The target was L-threonylcarbamoyladenylate synthase from Nitrospinota.

Target sequence: MVGTIKLDLKDALNRGGGLEPIRHILQRGGVIAYPTDTFYGLGADPFNEAAVARIYEIKGRTSGKPILVLVSSLDQIDSVAEEFPPTAAALAQTFWPGPLTLVLRARPELPHLLTAGTGTIGVRFPRHDLARRLINDLHHSLTASSANLSGTENPTTARQVEEQLGNHVDLILDGGPTPGGKVSTLIDLTVSPPRFLREGAIGREEILKCLNGI

Starting minibinder: DELIREVLRRLRELERLLERGRGEQAERDRRFYRELFRGIVASIERIEELEEEIEEGEDGEEAEEELEEEWVRFGFRARVLERFFRKVARRAQ

Co-folded model of the target and the binder:
Amino acid sequence: MVGTIKLDLKDALNRGGGLEPIRHILQRGGVIAYPTDTFYGLGADPFNEAAVARIYEIKGRTSGKPILVLVSSLDQIDSVAEEFPPTAAALAQTFWPGPLTLVLRARPELPHLLTAGTGTIGVRFPRHDLARRLINDLHHSLTASSANLSGTENPTTARQVEEQLGNHVDLILDGGPTPGGKVSTLIDLTVSPPRFLREGAIGREEILKCLNGI
Amino acid sequence: DELIREVLRRLRELERLLERGRGEQAERDRRFYRELFRGIVASIERIEELEEEIEEGEDGEEAEEELEEEWVRFGFRARVLERFFRKVARRAQ
């Protein structure tokens, strides 16, 4: 079997025009694999409904589980969320870049499939230089779902992604090994008081301490 | 260094503006300001510490990566400050 196309992400970001194959794939509704601050993730333009549907198909995932997005700036948050409340600002300025996902009220333009009909969107500013540079240079956020078949190990290398998903993604961006470890903590800021949706890398006590300070 | 100086100047301006406010919103604003101020100062201190570690030649590659991440954190906090400043200034009009 001929392997899926792989590109060195650092080289692509450093060369003039190196981003164009990536941008072209995403614009056509393609799905890429790329490194993040935890695991390799499946990236698509979050506004492309067909691409989002492909992510669910690739993973064998039920449409009832929302897909989060990674951002590289506050401006990119504005593109996916209707508001960025003071609680979000406090948590973000304390824990970002880092493994905290903030669930915010989604803009109505986002596909219902992406939000799984909840009207909310999970957003994270990742502690990963190459991921942030990619997202910044694309000028839009990217989806992030771990680049594995549902129920299997989360991949930390491009080789692991290729072994599981080689013919299912349009491009693998190799940025070297990722840290792995715990998944991000998920906190729902669309309700008062905020509600923990997933315990993860950042502990409940640390988050509550930050929120009580404001 | 020029960016740090500019951010610290903006913090001082914001502090003066916040001293005038009264009521629950003003109290919430001052609490948020204190948290933001603490975060920005912590970033500056961490940046200076890492720059010193790099100059001393200890584990330079790891320190350089951490320094880059801390500059990213500082920049993000500066953007939060600017948005917050605009909100506070608008309320004062």

All structures and binding effects here were computed, and would need confirming by experiment.

The first mutant was E35L, in the binder's second helix, where the glutamate's backbone hydrogen-bonded to target Q93. I'd call it a predicted winner for binding. Leucine kept that bond and added contact with target A90, a small nonpolar surface that probably suited it better than a charged side chain. E35L entered the working design.

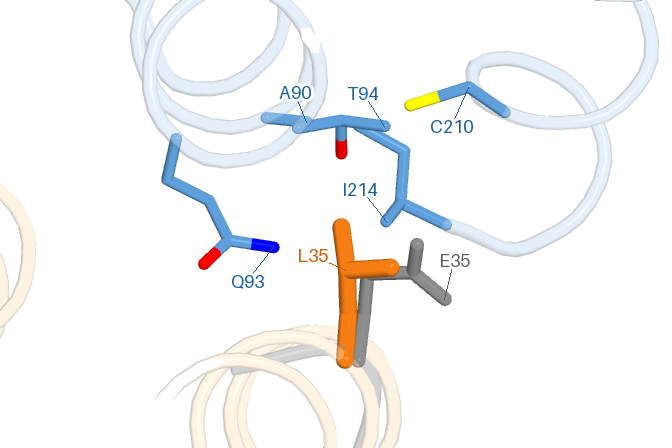
E35L beside A90 and Q93, with the old side chain gray, the new one orange and target residues blue. Dashes in these pictures mark polar contacts in a single prediction; the description keeps to bonds found in a majority of the models.

E66L, in the third helix, replaced a glutamate that formed a salt bridge with target R127. What followed for predicted binding was impairment. Leucine only grazed R127, apparently too little to repay the lost charge pairing. E66 stayed.

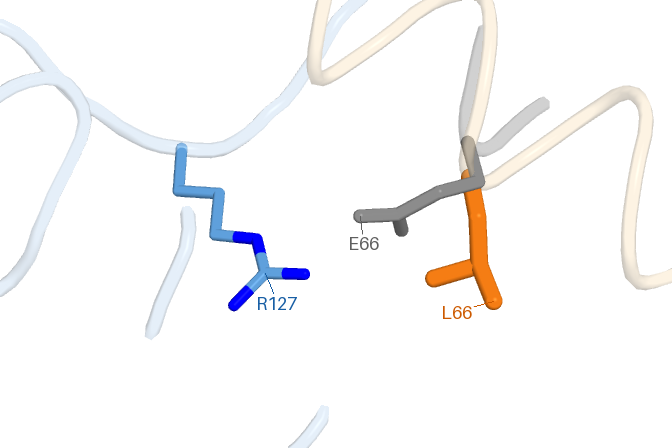
E66L and target R127.

Next came R31E/R73P. Binder R31 lay against target I214 and hydrogen-bonded to its backbone, while R73 rested on target P97, near the like-charged R127. The computed verdict was a large loss. E31 hardly reached I214, and although P73 still met P97, the binder's E66 salt bridge disappeared. Proline can distort a helix, and glutamate cannot donate arginine's hydrogen bond, so either swap could have been responsible. Neither was kept.

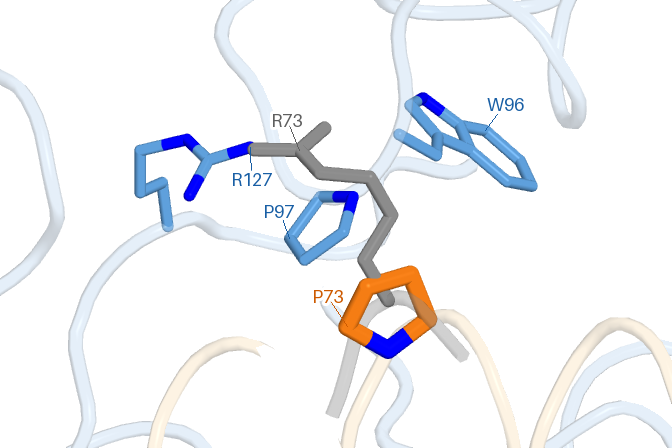
R73P with target W96, P97 and R127.

L36M/F76L changed a leucine touching target Q93 and a phenylalanine nestled among target L74, A92, Q93, W96 and F125. This variant was predicted to bind about as well as the working design, which stayed unchanged. M36 kept the Q93 contact and added a backbone hydrogen bond to it. L76 gave up A92 and Q93 but held L74, W96 and F125. A smaller hydrophobic side chain seemed tolerable there, though the swaps may have offset each other.

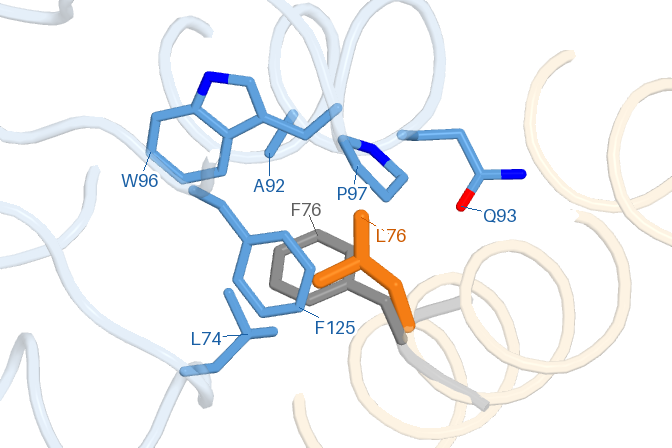
F76L among target L74, A92, Q93, W96 and F125.

L35Y/E66Y replaced the leucine on target A90 and the glutamate paired with target R127. Applied to the working design, it strongly disfavored modelled binding. Y35 reached target Q93 and I214 and hydrogen-bonded to T94 and the A90 backbone, but Y66 found no stable partner. Binder R31 lost its hydrogen bond, and F32 and L36 lost contacts. The missing salt bridge probably hurt, as with E66L, and the bulky Y35 may have displaced its neighbors. The pair was dropped.

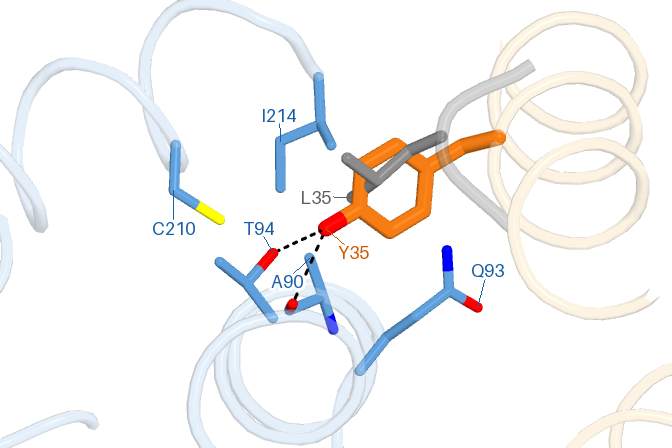
L35Y with target A90, Q93, T94 and I214.

In V72Y/R79H, the original valine sat against target F125 and R132, and the arginine formed a salt bridge with target D75. I'd call this mutant a heavy loser for predicted binding, and it was set aside. Y72 kept the same partners and H79 touched target L74, but binder L36 and F76 came off Q93, and R83 also lost its bridge to D75. Tyrosine may have been too large for the valine's place, though its effect was not separated from the histidine's.

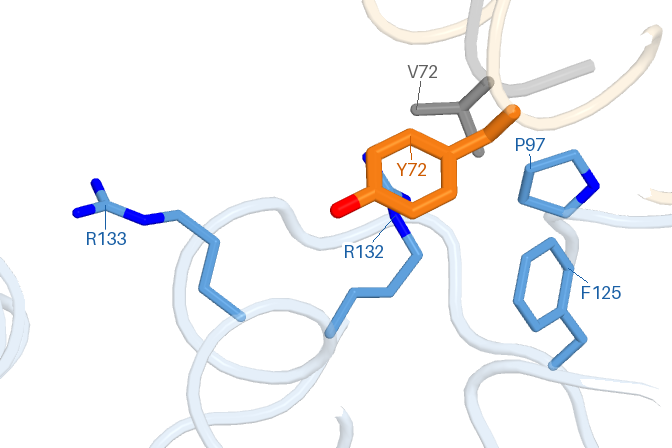
V72Y with target P97, F125 and R132.

E69K/R79Q changed a glutamate that leaned on target R127 and paired with R132, along with the arginine bridging to target D75. The expected consequence for binding was severe impairment. K69 put a positive charge beside R127. Q79 touched target L74 and hydrogen-bonded to its backbone, while binder R83 let go of D75. Reversing a charge next to the target's arginines was a plausible cause, though not isolated. Both swaps were discarded.

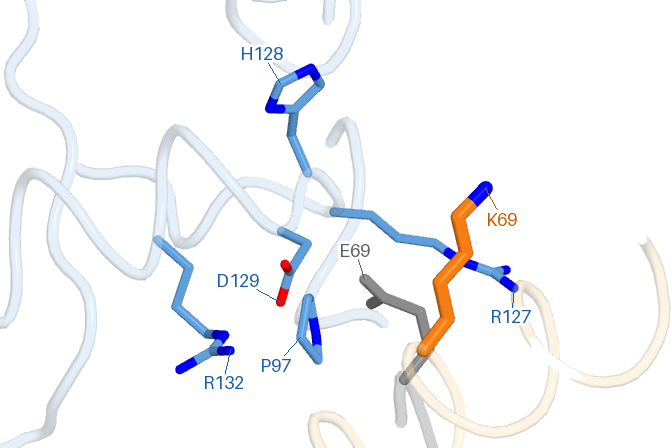
E69K near target R127, D129 and R132.

V72Q altered only the valine lying against target F125 and R132. The prediction came out as a large loss. Glutamine hydrogen-bonded to R132 but left F125, and surrounding contacts shifted, with binder E69 replacing E66 as R127's salt-bridge partner. Together with the tyrosine mutant, this suggested a site suited to a compact, nonpolar side chain. V72 stayed.

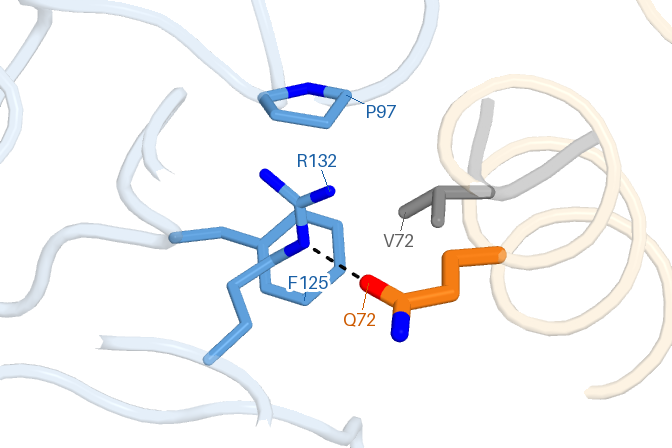
V72Q with target P97, F125 and R132.

F32Y/L35T changed the binder's phenylalanine on target A89 and A90 and its leucine on A90. This variant was modelled as a much weaker binder than the working design and was not kept. Y32 shifted from A90 toward target P86, while T35 retained the leucine's contacts. Binder R31 lost its hydrogen bond to I214, and F76 lost Q93. Both swaps brought hydroxyls to a largely nonpolar patch, which may explain the cost.

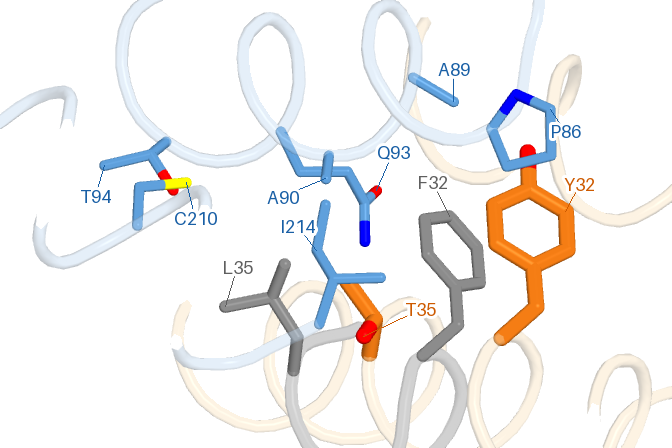
F32Y/L35T with target P86, A89, A90 and Q93.

E69D shortened the glutamate that touched target R127 and bridged to R132. In the model, it disfavored binding. Aspartate paired with R127 instead of R132, and binder E66 lost its own bridge to R127. Negative charge alone was evidently insufficient, and glutamate's extra reach probably let the two acids serve separate arginines. E69 stayed.

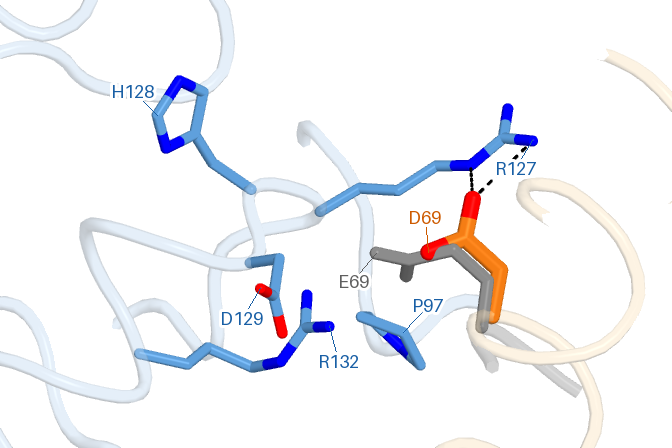
E69D with target R127 and R132.

L3F/R79E combined a first-helix leucine that had no stable target contact with the arginine paired to target D75. I'd call it a winner for computed binding, and both swaps joined the working design. F3 also stayed off the target. E79 lay against target L74 and hydrogen-bonded to its backbone, while binder R83 lost its D75 bridge and L35 its backbone bond to Q93. Q79 had made the same L74 contacts in a losing mutant, so these did not clearly explain the gain, and neither swap could be credited alone.

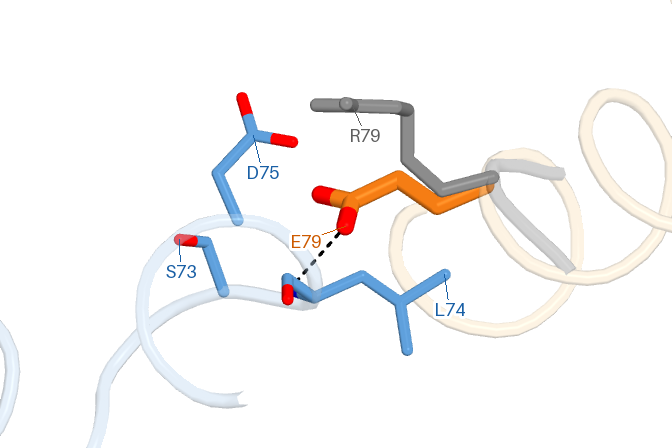
R79E with target S73, L74 and D75.

The next mutant was R73K/V80S. In the working design, R73 rested on target P97 near R127 and hydrogen-bonded to the backbone of T94 and W96, while V80 touched target Q93. What followed was a steep fall in predicted binding. K73 stayed on P97 without those hydrogen bonds, and S80 only brushed L74 and Q93. Lysine lacks arginine's broad hydrogen-bonding head and serine offers little nonpolar surface, so both may have contributed. Neither was carried forward.

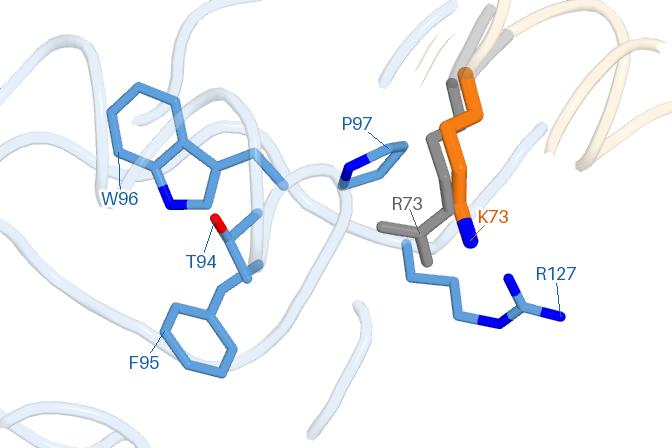
R73K with target T94, W96, P97 and R127.

R83I replaced an arginine that lay along target L74 and formed a salt bridge with D78. The modelled verdict was a loss. Isoleucine kept the L74 contact but could not pair with the aspartate. Arginine probably suited this spot by offering both a nonpolar stem and a charged tip, and it stayed.

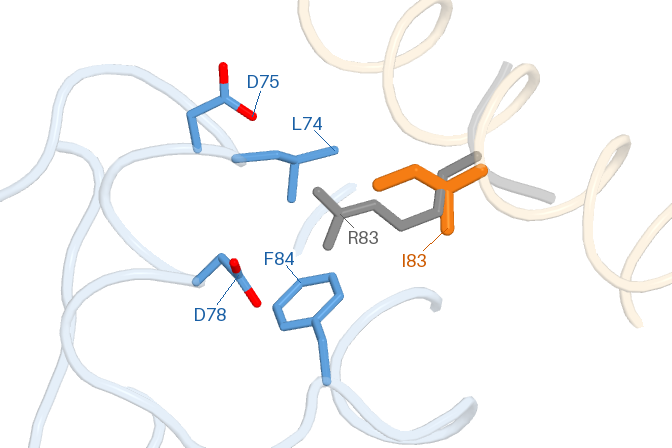
R83I with target L74, D75 and D78.

R31E/E79Y changed the residues hydrogen-bonded to the backbone of target I214 and L74, respectively. This variant was predicted to be a far weaker binder than the working design and was dropped. The complex could not be modelled with confidence, so no new contacts could explain the result. R31E had now appeared in two poor mutants, which cast suspicion on it without isolating it.

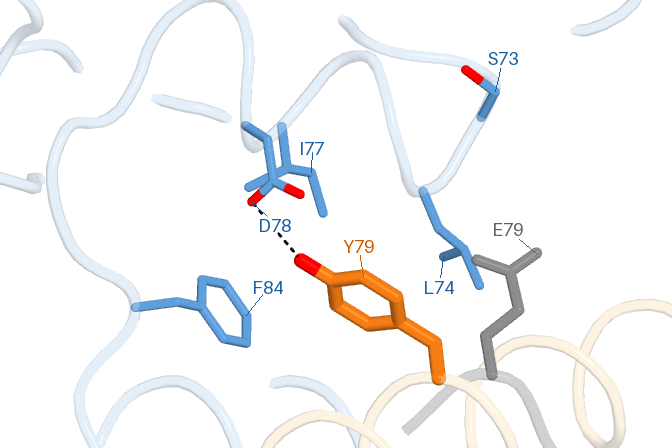
E79Y with target S73, L74, I77 and D78.

F32L swapped out the ring resting on target A89 and A90. Applied to the working design, it was roughly neutral for expected binding. Leucine touched target P86, A90 and I214. Elsewhere, binder L35, L36 and V80 gained contacts, while V72 lost P97 and R73 lost its bond to W96. These changes may have balanced, and the patch did not seem to require an aromatic ring. F32 was retained.

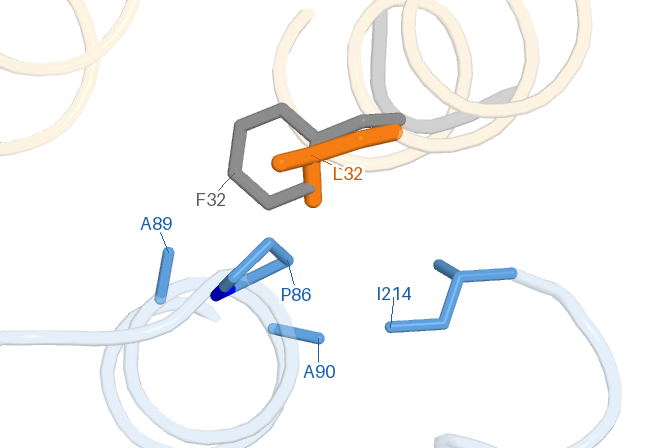
F32L with target P86, A89, A90 and I214.

E6R reversed the charge of a first-helix residue with no lasting target contact. I'd call it neutral for predicted binding. R6 made no lasting contact either, as fitted a position away from the interface. Binder R83 regained its bridge to target D75 without evident benefit, and the swap was not adopted.

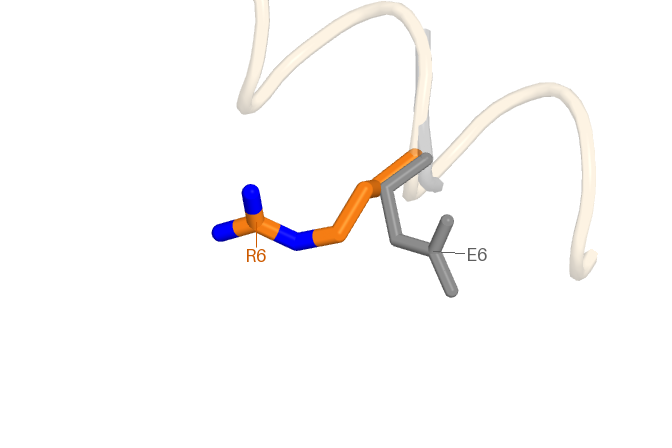
E6R, with no target residue close enough to draw.

F32Y/E69K changed the phenylalanine on target A89 and A90 and the glutamate bridging to target R132. The computed result was severe impairment of binding. Y32 again moved toward P86, K69 again sat near the like-charged R127, and binder R31 left I214 altogether. Each swap had appeared in an earlier losing pair, consistent with a poorly placed hydroxyl and charge repulsion, but neither was tested alone. The mutant was discarded.

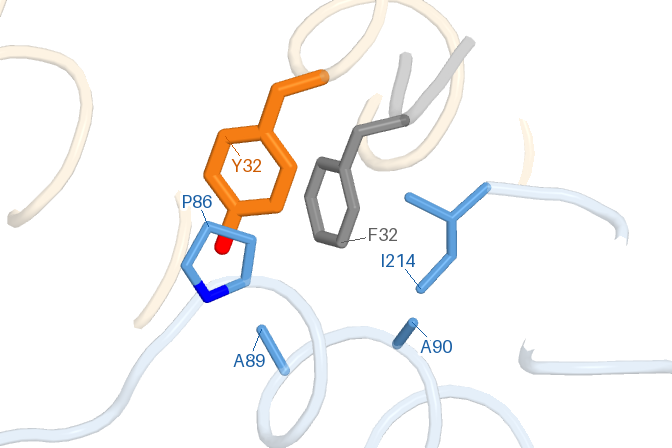
F32Y with target P86, A89, A90 and I214.

The best design overall carried L3F/E35L/R79E. It had a confidently modelled interface and was predicted to bind far better than the starting minibinder.

Final sequence: DEFIREVLRRLRELERLLERGRGEQAERDRRFYRLLFRGIVASIERIEELEEEIEEGEDGEEAEEELEEEWVRFGFRAEVLERFFRKVARRAQ

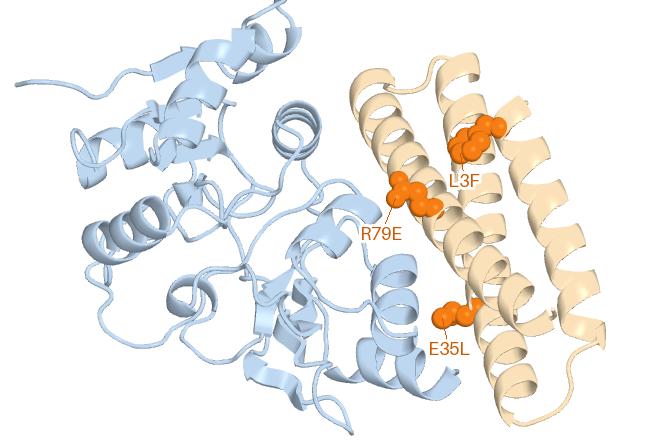
The final complex, with the target pale blue, the binder pale orange and the changed side chains as orange spheres.

The predictions favored a nonpolar core contributed by the binder's second and third helices. Positions 32 and 35 suited hydrophobic side chains over target A89 and A90, with phenylalanine or leucine at 32 and leucine at 35. Position 72 suited a compact valine against target P97, F125 and R132, and F76 filled the site lined by L74, W96 and F125, where leucine was tolerated alongside L36M. Binder L36, R77 and V80 gathered around target Q93.

Around that core, the models favored glutamates at 66 and 69 for target R127 and R132, arginine at 83 for D78, and arginines at 31 and 73 to bond with the target backbone. Glutamate at 79, against target L74, was favored in company with L3F. The predictions argued against making 72 polar, shortening 69, or trading the salt bridges at 66 and 83 for hydrophobic side chains. On the less certain evidence of paired swaps, they also discouraged lysine at 69, bulk at 72, hydroxyls at 32, 35 or 80, and replacing either backbone-binding arginine.